Biochemist: The target is a PspA/IM30 family protein from Desulfatitalea, possibly just one domain of it: MGIMTRIIRLWKADVHGVMDQLEDKSLLLKQCLREMESSLKQKQSHLEHVRRTSEQLRNDLAARGKEQDRLETDLALAVRKEKDDIAKLLIRKQFALKTDADRLDRQLVQLEEEHNRLSHLLQQQQSQYDQLKIKTAAYHRQAEQQAANPMDDLTYESTSAQAPTEEEVELELLRYKETAAQGGAA

The starting binder is a nanobody, numbered sequentially along its chain: EVQLVESGGGLVQAGGFLRLSCELRGSTFSSYAMAWFRQAPGKEREFVAGMDSNGNSKEFVKGRFTISRDNAKSTVYLQMSSLKPEDTAIYFCARLIYGSVRTSESSVDYWGRGTQVTVSS

The predicted pose of the binder on its target:
């Protein structure tokens, strides 16, 4: 069960009047934000692992390039000296090196594509978390003001009986994005 | 010693054209992707065009810049047409780490010293 699904269920319960206490809402939202933060940290760690592995493959390819340069220099010399047996050996080494470099390059392309996907996903999810955190803090301030001035609450009730709140819409959008990201990563 | 030797830069009027050349010396050319990057004053270096070892190209300035290569001469070219003042930059030749075109500087194996292109209005 994803974190967003739990947040949406709790928010729906609140809309139906199950959770009317403002302090109870505040505690649940803080808990949900902590869980989102933990999920983001796990995704950041995965992205860093992909980054490190890609860097290692780039270094491995660069090393193969230097070996190729050395082999090409040696081959040119062997040909000039008419050492045909040595030249043939160097050509075989060049073919083996090319096959290995081709394999590493395919692996690196795949990791570069994954890094780009994860980086875009993480950037989007971090932005959504930051926006929810700001909206949650604003909700907290409103709840503290209502606790300090309870008579204002009576005049506010009749204007809030309309369509879903912006928080509800935002949470539902985040649920869709999390579900799509998990399905897309598969 | 590996060297990338750029030539063909200079001053040109807007709407004009230039052809940059870059010869790779002392290293393997034909199995590697080659690219052009540019750096305008006060800006980060950016990818302009690249060509893989099979001759497939990727060009960010579509319709105006065309990359080509000549493996026999170990040379890559950038044909620039319809030049605009915003194209003014130092243009760098690069050999990438292997045969696929990559647009990140972290995938560059060797850099040229760069050649200045200045487009006046």
């Amino acid at each position: 069960m994803g974190i967003m699904t739990r947040i949406i269920r709790l928010w729906k319960a609140d809309v139906h009047g199950v959770m009317d206490q403002l302090e109870d809402k505040s505690l649940l939202l803080k808990q949900c934000l902590r869980e989102m933060e933990s999920s983001l940290k796990q995704k950041q760690s995965h992205l860093e692992h992909v980054r490190r592995t890609s860097e290692q493959l780039r270094n491995d390819l660069a090393a193969r390039g230097k070996e190729q340069d050395r082999l090409e220099t040696d081959l040119a010399l062997a040909v000039r000296k008419e050492k045909d047996d040595i030249a043939k050996l160097l050509i075989r080494k060049q073919f083996a090196l090319k096959t290995d470099a081709d394999r590493l390059d395919r692996q690196l392309v795949q990791l570069e594509e994954e890094h780009n996907r994860l980086s875009h996903l993480l950037q989007q999810q971090q932005s959504q978390y930051d926006q929810l955190k700001i909206k949650t803090a604003a909700y907290h301030r409103q709840a503290e003001q209502q606790a300090a001035n309870p008579m204002d609450d009576l005049t506010y009730e009749s204007t809030s009986a309309q369509a879903p709140t912006e928080e509800e819409v935002e949470l539902e959008l985040l649920r869709y994005k999390e579900t799509a990201a998990q399905g897309g990563a598969a | 010693e590996v060297q990338l030797v750029e030539s063909g830069g200079g001053l040109v009027q807007a709407g004009g054209f230039l052809r940059l050349s870059c010869e790779l010396r002392g290293s393997t050319f034909s199995s590697y992707a080659m690219a052009w990057f540019r750096q305008a004053p006060g800006k980060e270096r950016e990818f302009v065009a690249g060509m893989d070892s099979n001759g497939n190209s990727k060009e960010f300035v579509k319709g105006r810049f065309t990359i080509s290569r000549d493996n026999a001469k170990s040379t890559v070219y950038l044909q620039m047409s319809s030049l605009k003042p915003e194209d003014t930059a130092i243009y760098f030749c690069a050999r990438l780490i292997y045969g696929s075109v990559r647009t990140s500087e972290s995938s560059v194996d060797y850099w040229g010293r760069g050649t200045q292109v200045t487009v006046s209005s």

Where does it sit?

Structural biologist: On a helical surface, with CDR1 at target D69 and CDR3 reaching across target R58, L61, D69 and the stretch from A101 to E112. All the structures and outcomes here are computed predictions, and real binding may differ.

Biochemist: What does Y98->D do in CDR3?

Structural biologist: The tyrosine lies against target L61, A101, D102 and D105, hydrogen-bonding to D102. The variant ranks far lower and cannot be placed reliably. Its new carboxylate probably repels the target's aspartates. The starting design stays the baseline.

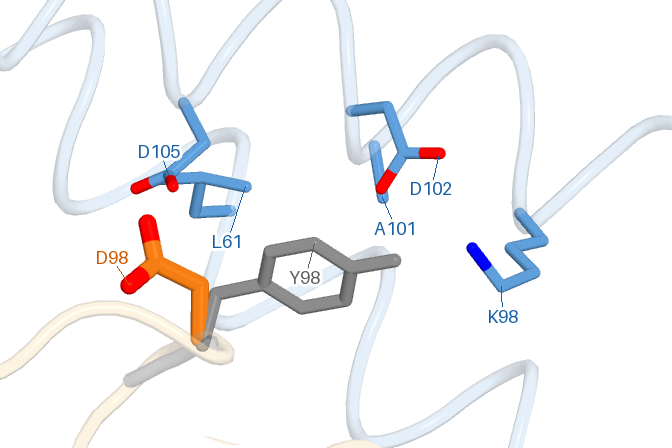
Y98->D overlaid on the baseline pose near target L61, D102 and D105, with the old side chain gray, the new one orange and target residues blue. Each close-up shows one of several predicted models, with close polar atoms joined by dashes; the discussion ignores those that don't recur across predictions.

Biochemist: And T28->K, E105->V and S107->W together?

Structural biologist: Binder T28 hydrogen-bonds to target D69, E105 has no stable partner, and S107 grazes target R58 and E112. This variant is predicted to bind better and becomes the baseline. K28 meets target E72, W107 rests against target R58 and L108, and V105 makes no lasting contact. The broad indole and a positive charge near acids are both plausible contributors, but neither is tested separately here.

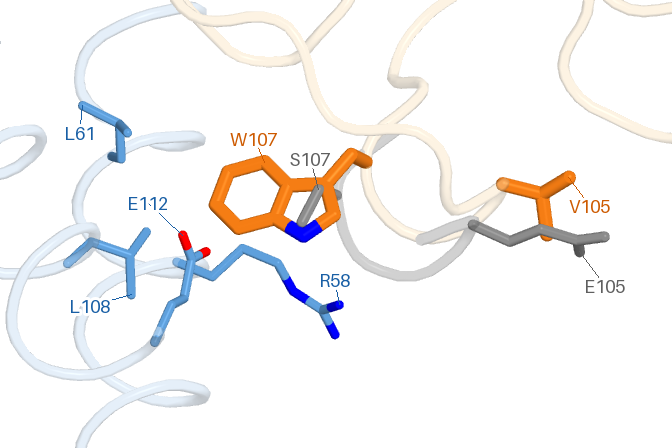
S107->W and E105->V, with target R58, L61, L108 and E112.

Biochemist: What about S27->I, S100->V and R102->Y?

Structural biologist: The serines hydrogen-bond to target D69 and D105 respectively, and the arginine forms salt bridges with target D105 and E112. The variant ranks far worse, with no dependable pose. Removing polar partners from an acidic surface may explain it, though no single swap can be blamed.

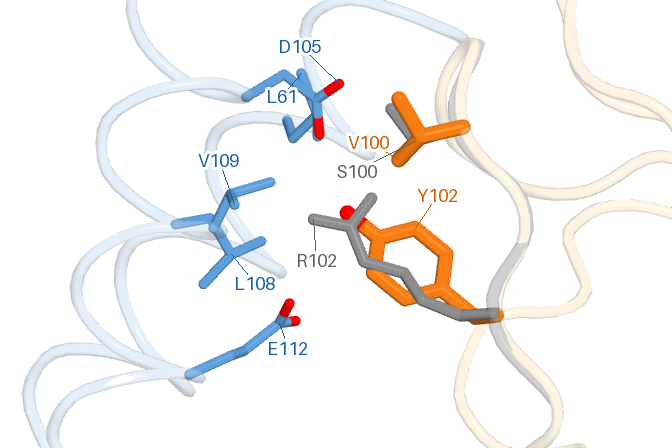
R102->Y and S100->V overlaid on the baseline pose, near target D105, L108 and E112.

Biochemist: Suppose we take S27->G, in CDR1.

Structural biologist: That removes the serine's hydrogen bond to target D69. The swap is predicted to be helpful and joins the baseline. Glycine only skims target D69 and E72, but neighboring K28 gains a backbone hydrogen bond to D69 and a salt bridge with E72. Less bulk and a freer backbone probably let the loop settle.

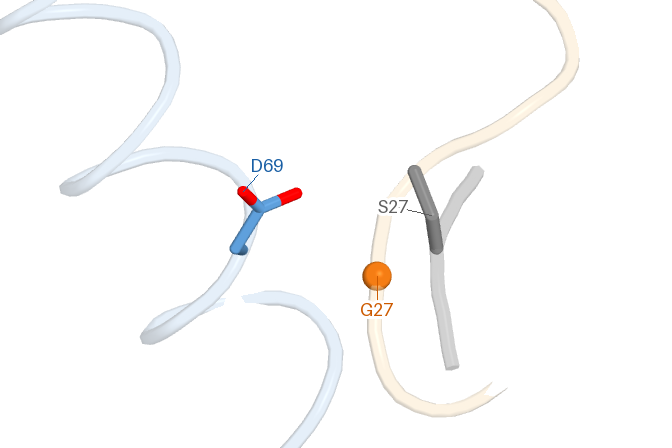
S27->G beside target D69.

Biochemist: How does S106->D fare?

Structural biologist: The serine hydrogen-bonds to target R58. The variant ranks about the same, so the baseline keeps serine. Aspartate only brushes R58, and the salt bridge one might expect does not appear.

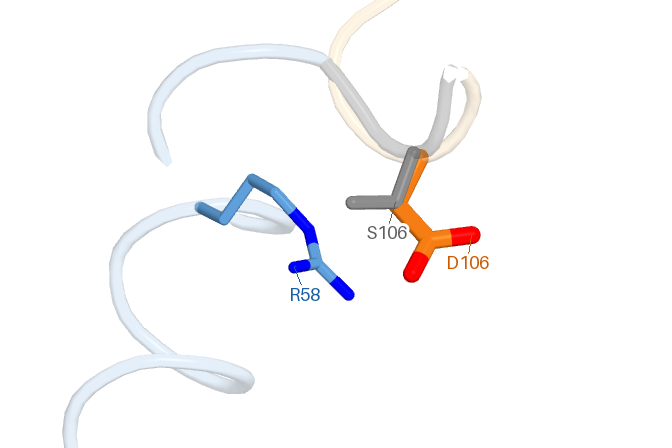
S106->D beside target R58.

Biochemist: And G27->R with Y98->E and W107->F?

Structural biologist: G27 skims target D69 and E72, and W107 covers target R58, L61 and L108. Y98 has its earlier contacts and a hydrogen bond to the backbone of target K98. The combination is far inferior by the score, and its placement is uncertain. Glutamate near target D102 and D105 is a suspect, but the other swaps could contribute.

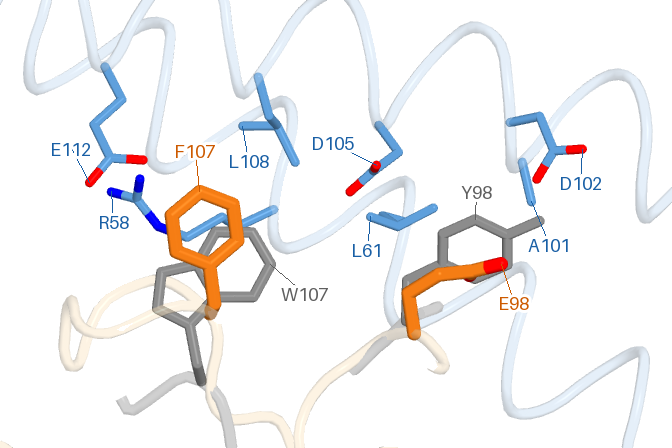
Y98->E and W107->F, with target R58, L61, D102, D105 and L108.

Biochemist: What does Y98->D do on the present baseline?

Structural biologist: The tyrosine still spans target L61, A101, D102 and D105, with hydrogen bonds to D102 and the K98 backbone. The swap is again predicted to be very harmful, leaving no trustworthy pose. The swaps adopted since apparently cannot offset an acid facing acids.

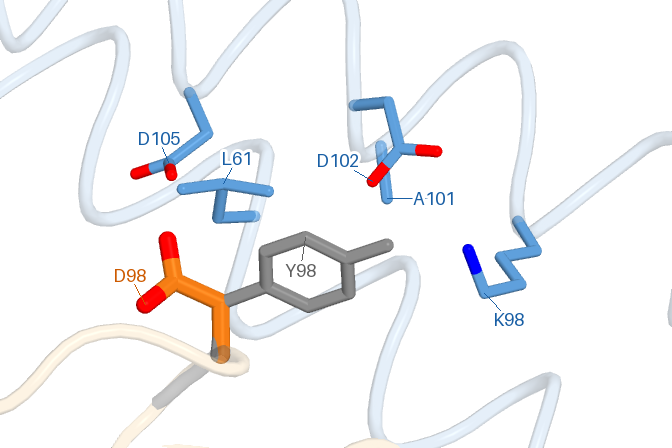
Y98->D overlaid on the baseline pose, near target K98, D102 and D105.

Biochemist: And W107->V?

Structural biologist: The indole lies across target R58, L61 and L108. With valine the design ranks far lower and has no convincing placement. A short, branched side chain probably cannot cover both the leucines and the arginine's stem. The starting design docks with serine here, though, so lost bulk may not be the whole story.

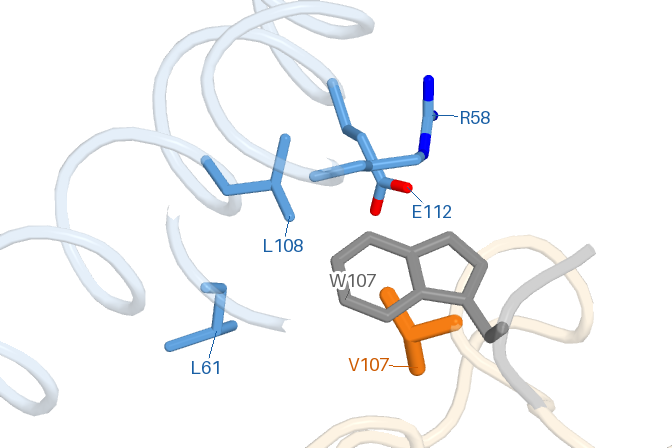
W107->V, with target R58, L61 and L108.

Biochemist: What about Y98->L?

Structural biologist: It replaces the ring lying on target L61 and A101 and the hydroxyl available to D102. The variant is predicted to bind much worse. Leucine keeps target A101 but otherwise contacts R64 and G65, while binder V2 and Y110 lose target D69. It may favor a different niche and disturb the fit elsewhere.

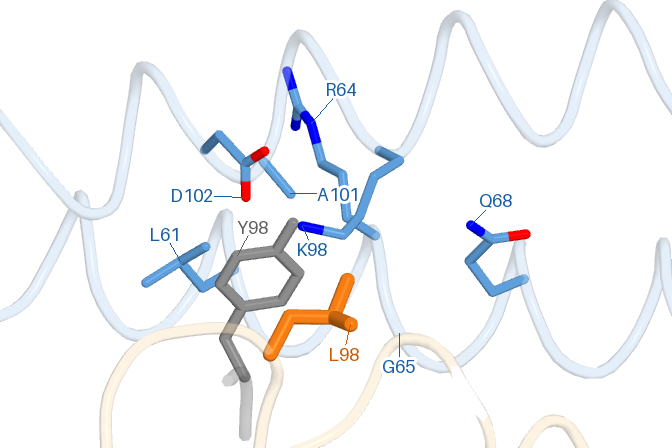
Y98->L, with target L61, R64, G65 and A101.

Biochemist: Take K28->H, R95->P and Y98->N together.

Structural biologist: K28 touches target Q68, bonds through its backbone to D69 and pairs with E72. R95 forms a salt bridge with target D69, and Y98 spans target L61 to D105. The variant ranks far worse, and no pose is credible. Losing the salt bridges or constraining CDR3 with proline could be responsible, but the effects are not separable.

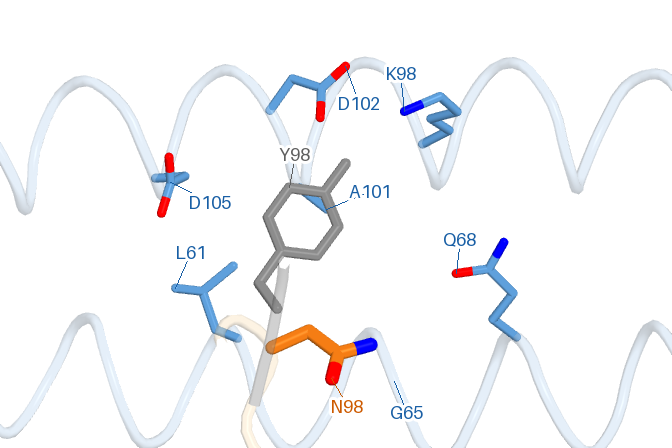
Y98->N, with target L61, A101, D102 and D105.

Biochemist: What happens with G27->D?

Structural biologist: The glycine sits lightly by target D69 and E72. This variant is inferior by the score. Aspartate brings a like charge close to D69, and binder K28 loses its backbone bond to D69 and its salt bridge with E72. Repulsion probably nudges the loop aside.

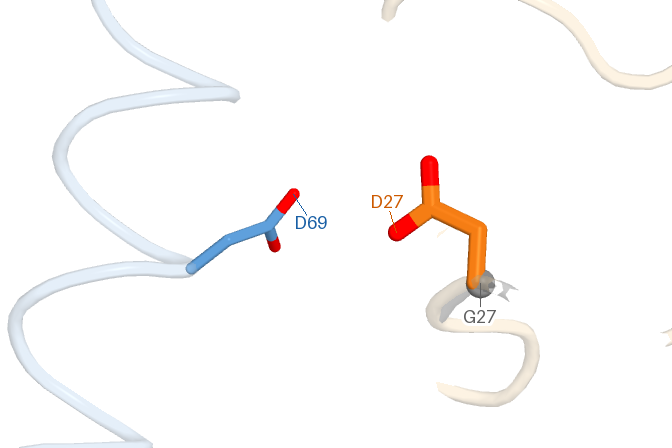
G27->D near target D69, with the old binder overlaid on the new pose.

Biochemist: And Y98->S?

Structural biologist: The tyrosine's contacts with target L61, K98, A101, D102 and D105 are at stake. The swap is predicted to be harmless, about level with the baseline, which stands. Serine touches and hydrogen-bonds to target D105, which may compensate for the ring.

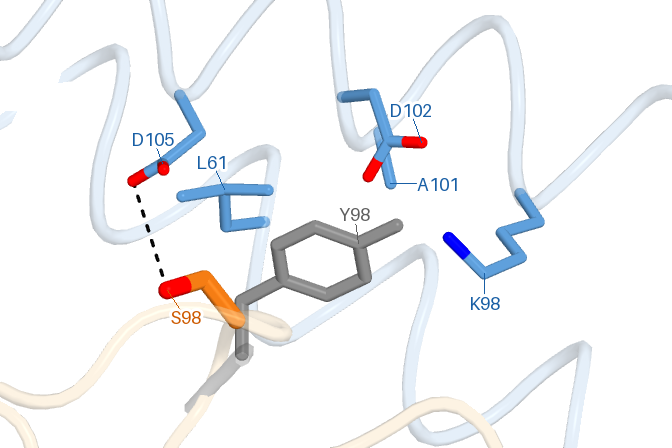
Y98->S, with target L61, D102 and D105.

Biochemist: What about Y98->G?

Structural biologist: That removes the whole side chain from the same patch. The variant ranks about the same, and the baseline keeps tyrosine. Glycine just grazes target L61, and binder Y32 picks up target Q68. The contacts don't explain why so little is lost, but the ring appears dispensable. The aspartate and leucine results therefore seem to reflect what they introduce.

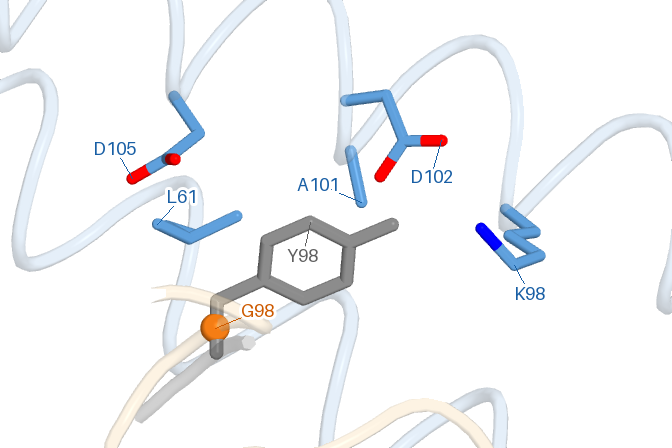
Y98->G, with target L61, A101 and D102.

Biochemist: How about G27->A, S31->A and D109->V?

Structural biologist: G27 skims target D69 and E72, S31 brushes target K98, and binder D109 sits near the like charge of target D69. The variant ranks lower. A27 now presses on target D69, which binder V2 loses. A31 has no steady partner, and binder V109 grazes target K66. Crowding at 27 might outweigh any relief of repulsion, but the swaps are not isolated.

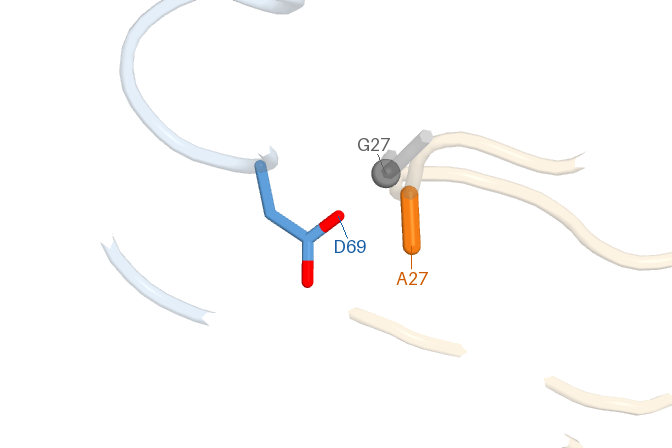
G27->A beside target D69.

Biochemist: And G27->Y, Y32->H and Y110->V?

Structural biologist: G27 lies by target D69 and E72, Y32 rests on target G65, and Y110 hydrogen-bonds to target D69. This set is predicted to bind worse. Y27 contacts D69 and E72 and hydrogen-bonds to target T73, but H32 touches the target only lightly and V110 has no stable contact. Binder K28 also loses its backbone bond and salt bridge, so the new contacts may come at the expense of more useful ones.

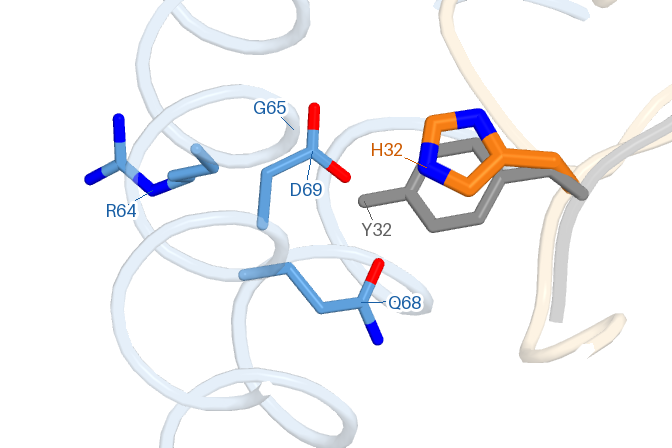
Y32->H, with target G65, Q68 and D69.

Biochemist: What do G26->A, Y98->R and S100->V do?

Structural biologist: G26 grazes target D69 and T73, Y98 fills its usual patch, and S100 hydrogen-bonds to target D105. The variant ranks worse. R98 forms salt bridges with target D102 and D105, but A26 and V100 make no lasting contact. The pose shifts, and binder K28 loses its backbone bond to target D69 and its pairing with E72. That may cancel any local benefit, though which swap causes it is unclear.

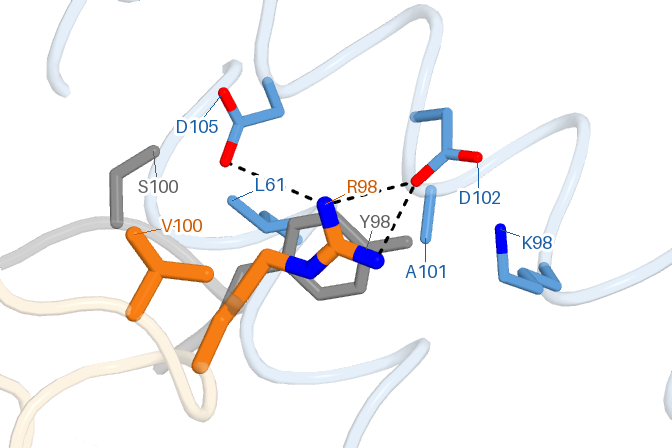
Y98->R and S100->V, with target L61, D102 and D105.

Biochemist: And S31->L?

Structural biologist: The serine makes only glancing contact with target K98. The variant is superior by the score and becomes the baseline. Leucine nestles against K98, probably along the lysine's hydrocarbon stem, and binder K28 adds close contact with target E72. The gain comes despite binder Y98 losing its bond to the K98 backbone, S100 losing target D105 and W107 losing target L61.

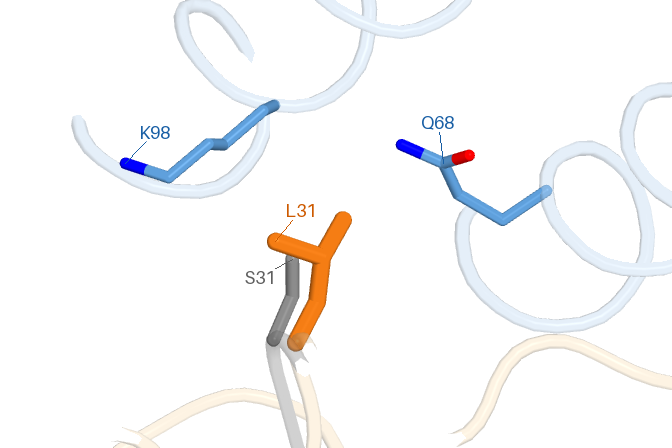
S31->L, with target Q68 and K98.

Biochemist: Which design comes out best overall?

Structural biologist: That one, carrying S27->G, T28->K, S31->L, E105->V and S107->W. It ranks far higher than the start, with a confidently predicted interface: EVQLVESGGGLVQAGGFLRLSCELRGGKFSLYAMAWFRQAPGKEREFVAGMDSNGNSKEFVKGRFTISRDNAKSTVYLQMSSLKPEDTAIYFCARLIYGSVRTSVSWVDYWGRGTQVTVSS

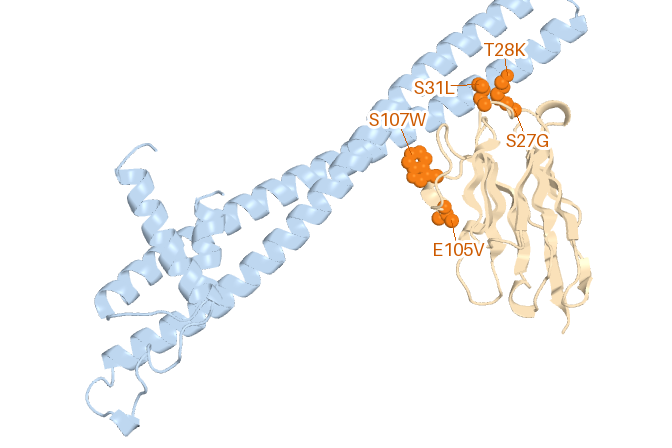
The final complex, with the target pale blue, the binder pale orange and side chains that differ from the start as orange spheres.

Biochemist: So what does this target want from a binder?

Structural biologist: The predictions favor positive and hydrogen-bonding groups facing its acids. Binder K28 pairs with target E72, R95 and Y110 engage target D69, and R102 bridges target D105 and E112, although none is tested alone. They also favor glycine at 27, leucine at 31 against target K98, and tryptophan at 107 over target R58 and L108, with binder I97 covering target R58, L61 and A62. At binder position 98, tyrosine, serine and glycine do about equally well.

The predictions disfavor aspartate at 27 or 98, leucine at 98 and valine at 107. They also caution against swaps that add local contacts while pulling CDR1 out of its fit with target D69 and E72.